# Mutating a nanobody against a stage 0 sporulation protein A homolog

The binder, a 115-residue nanobody, covered a largely hydrophobic surface formed by a helix and a neighboring loop of its target, the stage 0 sporulation protein A homolog from Ammonifex. The target sequence may represent a single domain. All structures and binding outcomes described here came from computation, not measurement.

Target sequence: MSYVLVIDDEPLVRLVVREALSASGWRVAEAAGGEEAWELISQERPDLVLLDLRCSGGEELLARLRGKVPVVVMTGDEEAAQGLGVEVLLKPFDLDKLRKLVRSKLSGI

Starting nanobody: QVQLVESGGGLVQAGGSLRLSCAASGFTISGKIVAWYRQAPGKEREWVAAITPSGGDTKYADSVKGRFTISRDNAKNTVYLQMNSLKPEDTAVYYCYVYRSKTYWGQGTQVTVSA

This is the structural model for those sequences.
């Protein structure tokens, strides 16, 4: 079973992601910031990370994960994410868009 | 046709109150997460408040906690945002959003809070 970790300090975003992805049969864990996320990743490596860089420690976590775990950055500011070299999911998002993106990332190896 | 229509915005002095409405048509809001977002000029759209699918729980961004109240009236297919103790930094266009398989943004409603 694929394992997705969502990292966002906004409880709404974590709720929406869990609701949408659990209905698709994927296991979902949550973290509010980079320190909590790293503890979870160290215990079990996720197949995909959904990360809001504005959470505490988010930029450091992205740097540590790049090239090792697929990461999608969640943001409300499309331009702030340009040049990151990772896929971006604009907030707020349709549940179908979220599911399709996650399925694509999990299927793409 | 799916539509979200926000209303109730306006000009108000700091410390004042406004009540925004979001009427949905073409689908029912019952059982869905509904949220308010806002966008100030030159800034990203940001989350403000949400009401859970059960209708019993509400969540707020820290910047508005204690001042704003989200509620829903499923019989009218409408969500509300009561905004009290308004501050100039609350000035923005306010949008509602329903988390469903597909949706789109409405026009929004302008809230302007003068010092």
């Amino acid at each position: 079973m694929s394992y997705v970790l969502v990292i966002d300090d906004e409880p709404l975003v974590r709720l929406v992601v869990r609701e949408a992805l659990s209905a698709s049969g994927w296991r979902v864990a949550e973290a509010a910031g980079g320190e909590e996320a790293w503890e979870l990743i160290s215990q079990e490596r996720p197949d995909l990370v959904l990360l809001d860089l504005r959470c505490s420690g988010g930029e450091e976590l992205l740097a540590r994960l790049r090239g090792k775990v697929p990461v999608v950055v969640m943001t409300g500011d499309e331009e702030a994410a340009q040049g990151l070299g990772v896929e971006v999911l604009l907030k707020p998002f349709d549940l179908d868009k979220l599911r399709k993106l996650v399925r694509s990332k999990l299927s793409g190896i | 046709q799916v539509q979200l229509v926000e209303s109730g915005g306006g000009l108000v002095q700091a410390g004042g109150s406004l009540r925004l409405s979001c009427a949905a048509s073409g689908f029912t809001i019952s059982g869905k997460i509904v949220a308010w977002y806002r966008q100030a000029p030159g800034k990203e759209r940001e989350w403000v408040a949400a009401i859970t699918p059960s209708g019993g729980d509400t969540k707020y961004a820290d910047s508005v906690k204690g001042r704003f109240t989200i509620s829903r009236d499923n019989a009218k297919n409408t969500v509300y945002l009561q905004m009290n103790s308004l501050k100039p930094e609350d000035t923005a266009v306010y949008y509602c959003y329903v988390y469903r398989s597909k949706t789109y943004w409405g026009q929004g409603t302008q809230v302007t809070v003068s010092a």

Residues are numbered sequentially along each chain, not by an antibody scheme. The target helix presented Pro11, Leu12, Leu15 and Val16 beside the acidic Glu19, while the loop presented Pro92, Phe93 and Asp94. Initially, the binder met the helix with its framework and all three complementarity-determining regions (CDRs), and the loop with CDR3 and the framework. Each variant was made from, and compared with, the incumbent, meaning the best design up to that point.

## 1. Position 35 in CDR1

Mutating binder alanine 35 to asparagine was predicted to weaken binding severely. The alanine had just grazed target Leu12, and the variant could not be docked reliably. A larger, polar side chain probably fitted poorly beside that leucine. The starting design remained the incumbent.

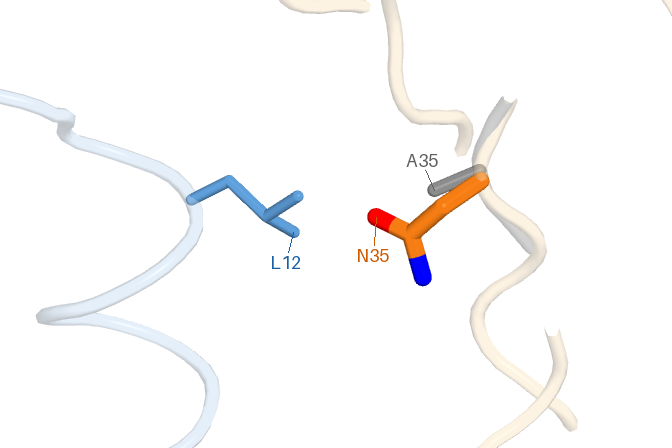
Alanine 35 to asparagine near target Leu12, overlaid on the earlier pose, with the old side chain gray, the new one orange and target residues blue. These views use one predicted model apiece and draw its polar contacts as dashes; the text follows the consensus of the predictions, so the two can differ.

## 2. Position 99 in CDR3

With binder tyrosine 99 changed to tryptophan, computed binding went up, and this variant became the incumbent. The tyrosine had rested against target Leu12, Val16 and Pro92. Tryptophan kept those contacts, reached Val13, Lys91 and Phe93, and hydrogen-bonded to the Phe93 backbone. Its larger ring plausibly filled more of the space between helix and loop. The pose also shifted: binder Thr52 and Pro53 met target Glu19, binder Tyr97 moved from target Pro92 to Leu12, and binder Trp47 lost that leucine.

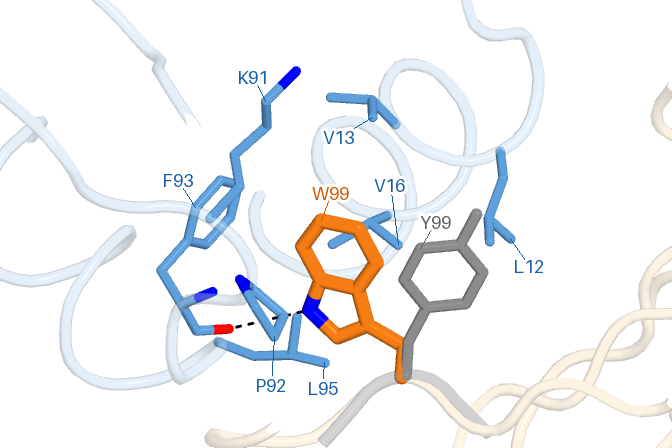
Tyrosine 99 to tryptophan among target Leu12, Val16, Pro92 and Phe93, with the old binder overlaid on the new pose.

## 3. Position 99 in CDR3

Changing binder tryptophan 99 to leucine was predicted to be very harmful, and no dependable pose emerged. Leucine is hydrophobic but lacks the broad, flat ring that had spanned the target's helix and loop, so hydrophobicity alone seemed insufficient. Trp99 stayed.

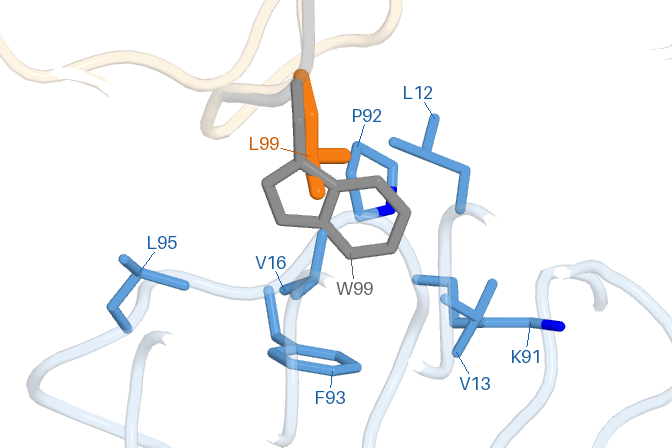
Tryptophan 99 to leucine near target Leu12, Val16 and Phe93, overlaid on the earlier pose.

## 4. Positions 33 and 52

The binder mutations isoleucine 33 to valine and threonine 52 to valine together left computed binding essentially unchanged. In CDR1, the shorter Val33 retained target Val16 but lost Glu19. In CDR2, Val52 lay against target Leu15 and Glu19, as the similarly shaped threonine had, suggesting that the hydroxyl was dispensable. The incumbent was kept.

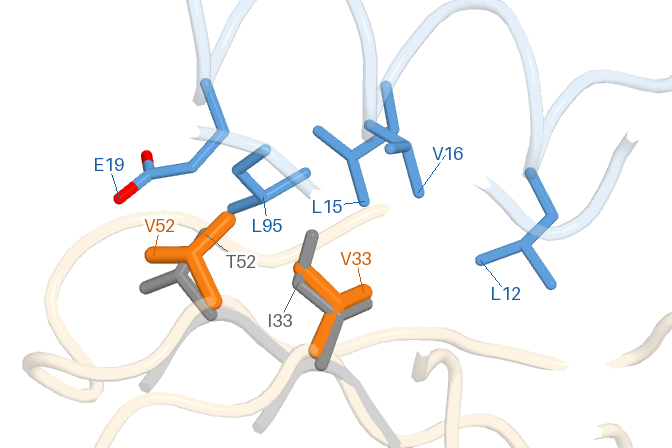
Isoleucine 33 to valine and threonine 52 to valine near target Leu15, Val16 and Glu19.

## 5. Positions 52, 97, 100 and 101

This variant changed binder threonine 52 to isoleucine, tyrosine 97 to valine, arginine 100 to tyrosine and serine 101 to arginine, and the predicted effect was strongly negative. Thr52 had contacted target Leu15 and Glu19, Tyr97 had contacted target Leu12, and the other two had skirted the target loop. The variant's placement was uncertain, and no single mutation could be blamed. All four were dropped.

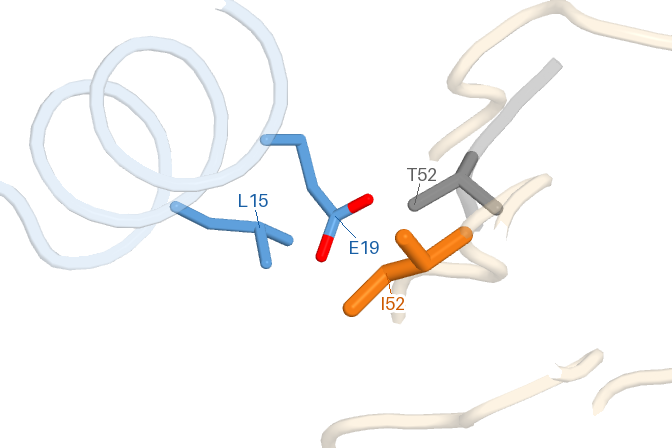
Threonine 52 to isoleucine beside target Leu15 and Glu19.

## 6. Position 54 in CDR2

Replacing binder serine 54 with arginine was predicted to be harmless but brought no gain. Neither side chain made lasting contact with the target, which probably explained why added size and charge mattered so little. The serine was retained.

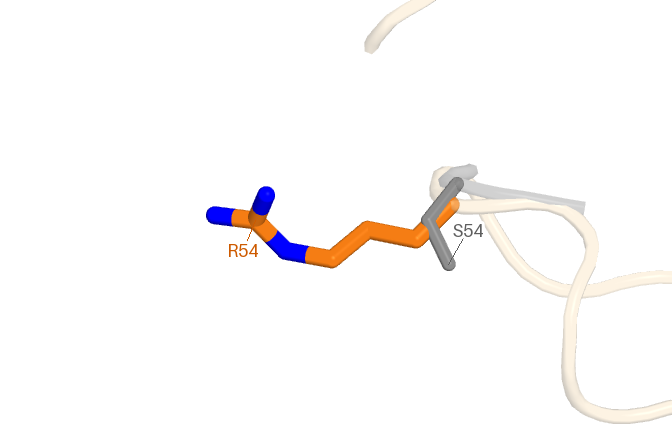
Serine 54 to arginine, with no target residue close enough to be drawn.

## 7. Position 101 in CDR3

Computed binding held about level when binder serine 101 was mutated to asparagine. The serine had only brushed target Pro92 and Asp94, whereas asparagine settled against Asp94. That closer contact apparently added little, and the incumbent stood.

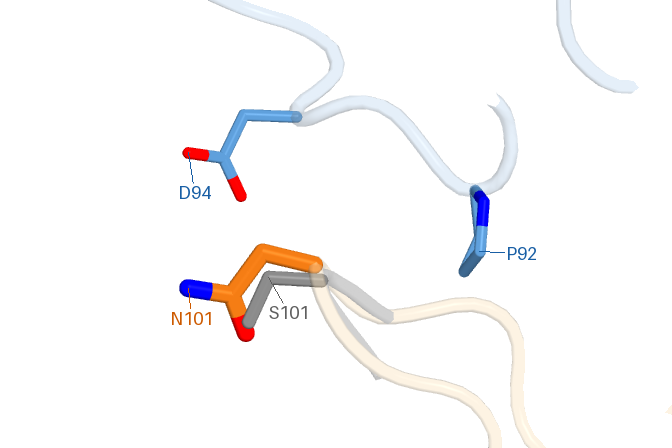
Serine 101 to asparagine beside target Pro92 and Asp94.

## 8. Positions 52 and 103

Binder threonine 52 to arginine, combined with threonine 103 to glutamate, was predicted to impair binding greatly. Thr52 had sat against target Leu15 and Glu19, and Thr103 in CDR3 had lightly touched target Pro92. No credible complex was modelled. Either long, charged side chain might have been awkward beside these partly nonpolar surfaces, and neither was kept.

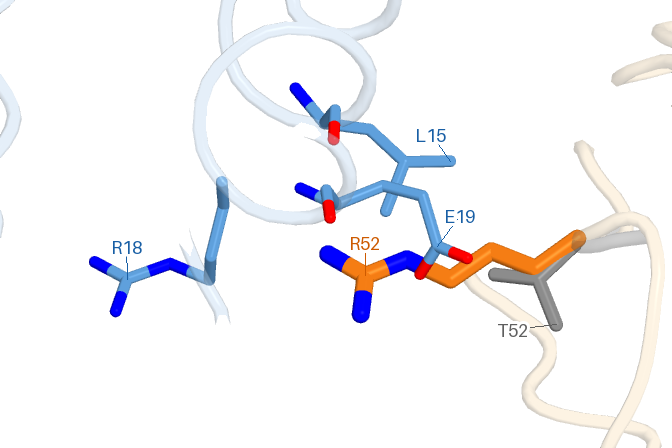
Threonine 52 to arginine near target Leu15, Arg18 and Glu19, overlaid on the earlier pose.

## 9. Positions 33, 99, 100 and 102

Binder isoleucine 33 to valine, tryptophan 99 to tyrosine, arginine 100 to alanine and lysine 102 to arginine were together predicted to strengthen binding. All four entered the new incumbent.

Val33 held target Val16 but not Glu19. Tyr99 kept target Leu12, Val16, Pro92 and Phe93, giving up Val13, Lys91 and the backbone hydrogen bond. Ala100 only skimmed the target loop, and Arg102 had no stable partner. Elsewhere, binder Trp47, Asp57 and Lys59 gained contact with target Leu12, Leu15 and Pro11, respectively. Better seating along the helix may have outweighed the losses, but no one mutation could be credited.

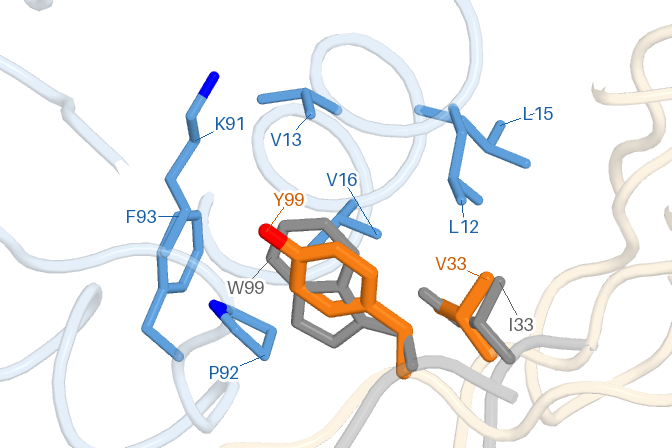
Tryptophan 99 to tyrosine and isoleucine 33 to valine near target Leu12, Val16, Pro92 and Phe93.

## 10. Positions 57 and 99

Computed binding went down sharply with binder aspartate 57 to serine and tyrosine 99 to proline. Ser57 lost target Leu15, while Pro99 touched target Val16 and Leu95 but no longer Leu12, Pro92 or Phe93. In the shifted pose, binder Ala100 and Thr103 formed hydrogen bonds to the target backbone, but binder Val33, Thr52 and Lys59 lost helix contacts. The new bonds apparently could not replace the lost packing, and the variant was discarded.

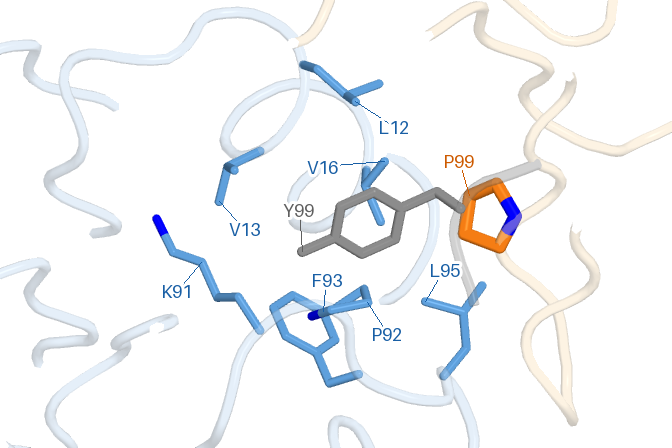
Tyrosine 99 to proline among target Leu12, Val16, Pro92, Phe93 and Leu95.

## 11. Position 32 in CDR1

Mutating binder lysine 32 to valine had a large negative predicted effect and left the pose uncertain. The lysine had made no persistent target contact, so the contacts did not explain this result. Lys32 was retained.

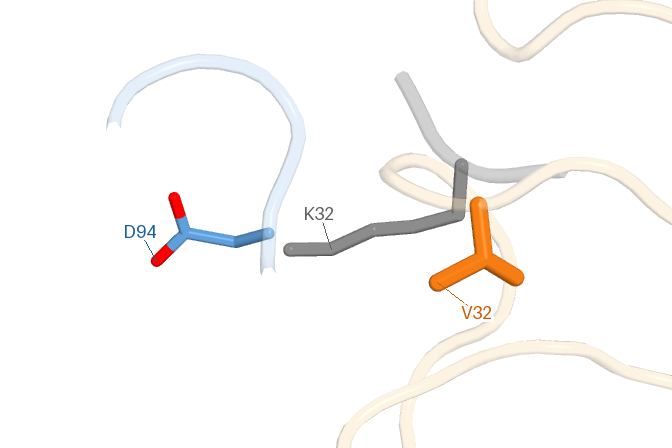
Lysine 32 to valine, with target Asp94 drawn.

## 12. Positions 99 and 101

Binder tyrosine 99 to arginine, paired with serine 101 to glutamine, was predicted to weaken binding drastically. In the incumbent, Tyr99 occupied the target's hydrophobic patch, and Ser101 hydrogen-bonded to target Asp94 through both backbone and side chain. The variant found no reliable placement. Putting a charge in the patch or disturbing those bonds could each have been responsible, and the incumbent stood.

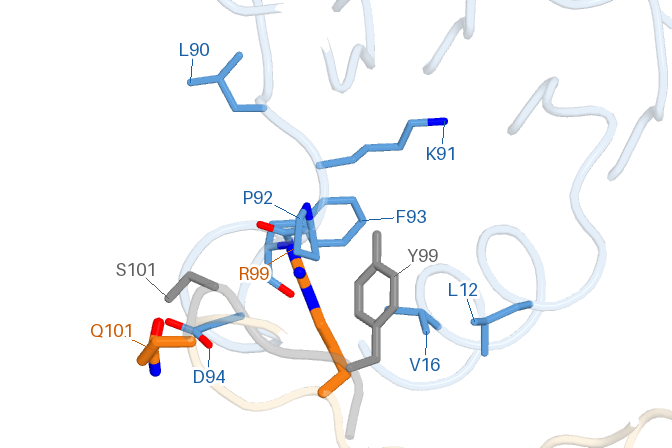
Tyrosine 99 to arginine and serine 101 to glutamine near target Leu12, Phe93 and Asp94, overlaid on the earlier pose.

## 13. Position 101 in CDR3

Binder serine 101 to asparagine, tested on the current incumbent, was predicted to be very harmful. Asparagine lost the hydrogen bonds to target Asp94 and kept only a glancing contact. The same mutation had been neutral in variant 7, probably because the serine then had no such bonds to lose. Ser101 stayed.

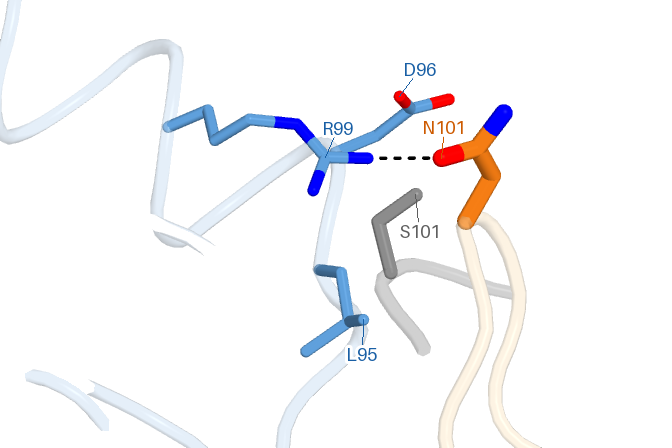
Serine 101 to asparagine with target Leu95, Asp96 and Arg99, the old binder overlaid on the new pose.

## 14. Positions 57 and 100

Changing binder aspartate 57 to arginine and alanine 100 to glycine made no appreciable difference to computed binding. Arg57 kept target Leu15 and formed a salt bridge with Glu19, but also pressed against the like-charged Arg18, so attraction and repulsion may have cancelled. Gly100 skimmed the target loop as alanine had. Neither mutation was adopted.

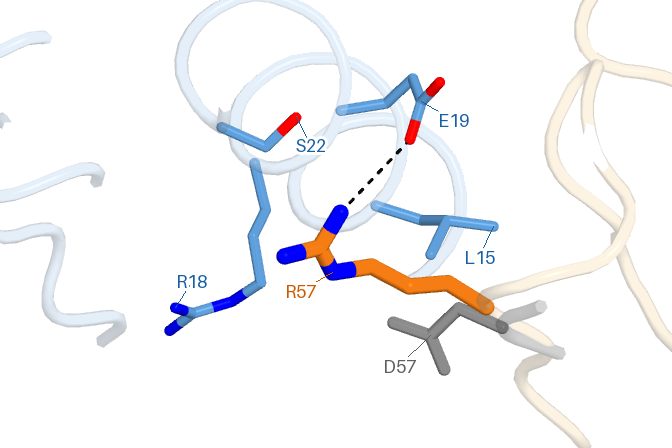
Aspartate 57 to arginine near target Leu15, Arg18 and Glu19.

## 15. Position 57 in CDR2

Lengthening binder aspartate 57 to glutamate was predicted to impair binding severely. Glutamate preserved the contact with target Leu15 and added a salt bridge to Arg18, so the contacts did not account for the loss. Exposed salt bridges often contribute little, because water competes for both charges. Asp57 was kept.

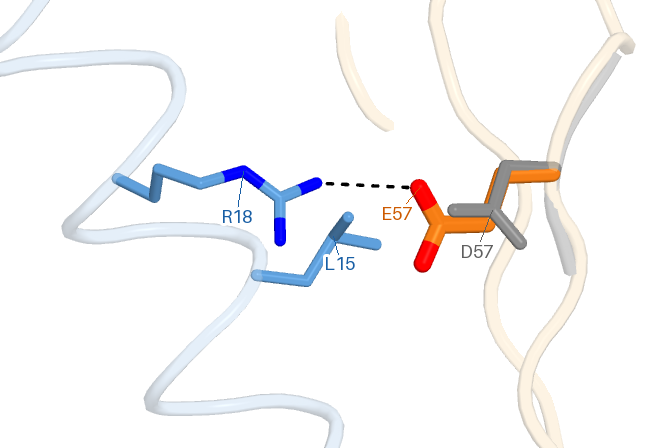
Aspartate 57 to glutamate beside target Leu15 and Arg18, with the old binder overlaid on the new pose.

## 16. Positions 52 and 57

With binder threonine 52 to valine and aspartate 57 to glutamate, computed binding went down steeply. Both original residues had touched target Leu15, and the variant could not be placed with confidence. Glutamate was the likelier cause, given its predicted harm alone and the tolerance of valine in variant 4. The incumbent was unchanged.

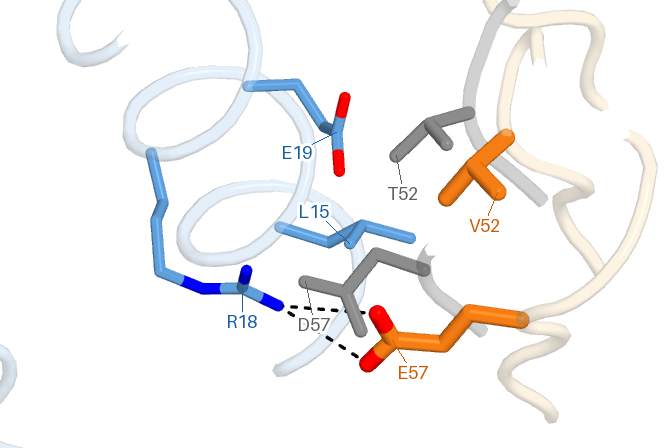
Threonine 52 to valine and aspartate 57 to glutamate near target Leu15, Arg18 and Glu19.

## 17. Positions 52 and 59

Binder threonine 52 to valine, together with lysine 59 to arginine, was predicted to improve binding, and this variant became the incumbent. Val52 preserved the contacts with target Leu15 and Glu19. Arg59 kept target Leu15, left Pro11 and formed a salt bridge with Glu30 on a target strand, despite lying near the positive Arg14 and Arg18. That bridge and a more nonpolar neighbor for Leu15 were both plausible contributors, but neither mutation was tested alone.

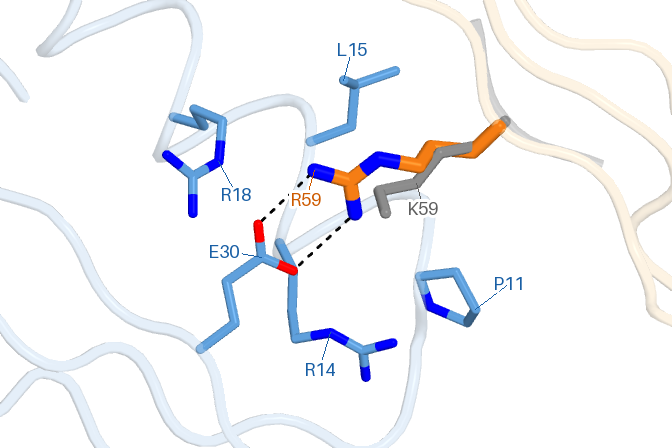
Lysine 59 to arginine among target Pro11, Arg14, Leu15, Arg18 and Glu30.

## 18. Positions 31 and 59

The predicted effect of binder glycine 31 to arginine with arginine 59 to isoleucine was strongly negative. Arg31 in CDR1 lost the glycine's faint contact with target Leu95, and Ile59 exchanged target Leu15 and the Glu30 bridge for Leu12. The pose shifted, and binder Val52, Pro53 and Asp57 lost helix contacts. Binder Tyr97 gained target Pro92, while Ala100 and Thr103 hydrogen-bonded to target Leu95 and Asp94, respectively. As in variant 10, these gains seemed a poor exchange for the helix contacts, and the variant was rejected.

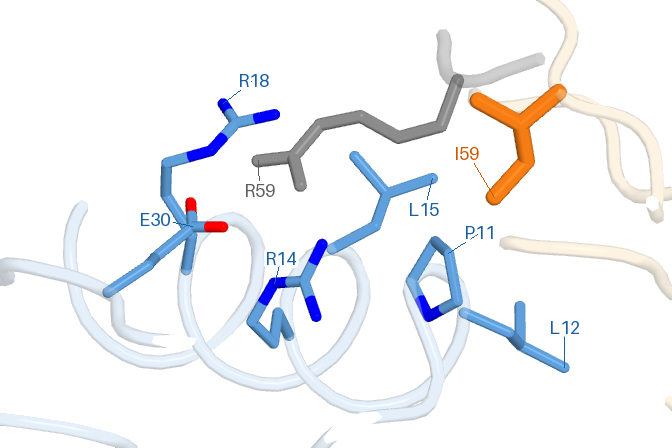
Arginine 59 to isoleucine near target Leu12, Leu15 and Glu30.

## 19. Position 99 in CDR3

Mutating binder tyrosine 99 to methionine was predicted to weaken binding greatly. Methionine kept target Val16 and Phe93 and reached Leu95, but lost Leu12 and Pro92. Binder Ser101 also lost its hydrogen bonds to target Asp94, and binder Asp57 traded target Leu15 for a salt bridge with Arg18. A flexible chain apparently could not brace the interface as a ring did, and Tyr99 stayed.

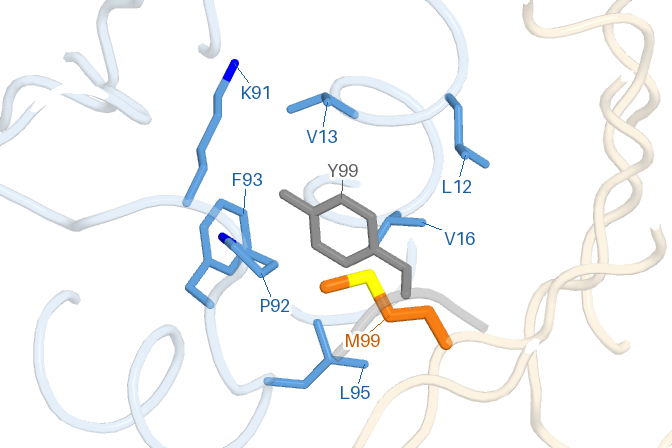
Tyrosine 99 to methionine among target Leu12, Val16, Pro92, Phe93 and Leu95.

## The resulting design

Variant 17 was best overall, with a confidently modelled interface and far better predicted binding than the starting design. It differed from the start by isoleucine 33 to valine, threonine 52 to valine, lysine 59 to arginine, arginine 100 to alanine and lysine 102 to arginine.

Final nanobody: QVQLVESGGGLVQAGGSLRLSCAASGFTISGKVVAWYRQAPGKEREWVAAIVPSGGDTRYADSVKGRFTISRDNAKNTVYLQMNSLKPEDTAVYYCYVYASRTYWGQGTQVTVSA

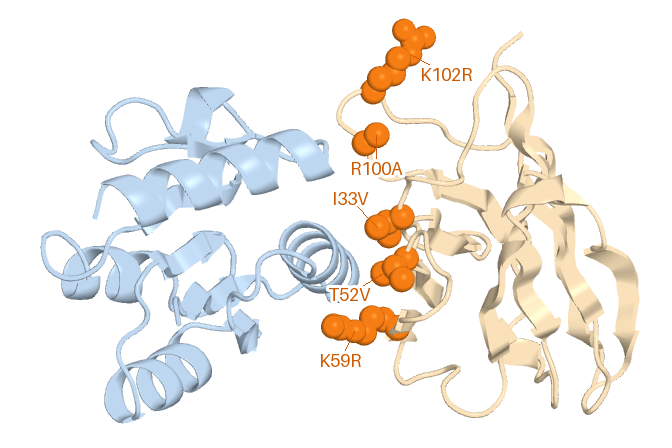
The whole final complex, with the target pale blue, the binder pale orange and side chains that differ from the start as orange spheres.

## What the predictions favored for this target

The predictions favored an aromatic ring at binder position 99, tyrosine or tryptophan, spanning target Leu12, Val16, Pro92 and Phe93. Around it, binder Ala35, Tyr37, Trp47 and Tyr97 enclosed target Leu12, and binder Val33 covered target Val16. Along the helix, the preferred combination was a compact valine at 52, aspartate at 57 and arginine at 59, all against target Leu15, with the arginine reaching Glu30. At the loop, a small serine at binder position 101 was favored once it hydrogen-bonded to target Asp94.

The predictions argued against non-aromatic residues at binder position 99, asparagine at 35, valine at 32 and glutamate at 57. Larger residues at 52 also fared badly, although only in combination with other mutations. An added salt bridge did not ensure a computed gain, and the predictions disfavored shifts that won hydrogen bonds around the target loop at the cost of packing against its helix.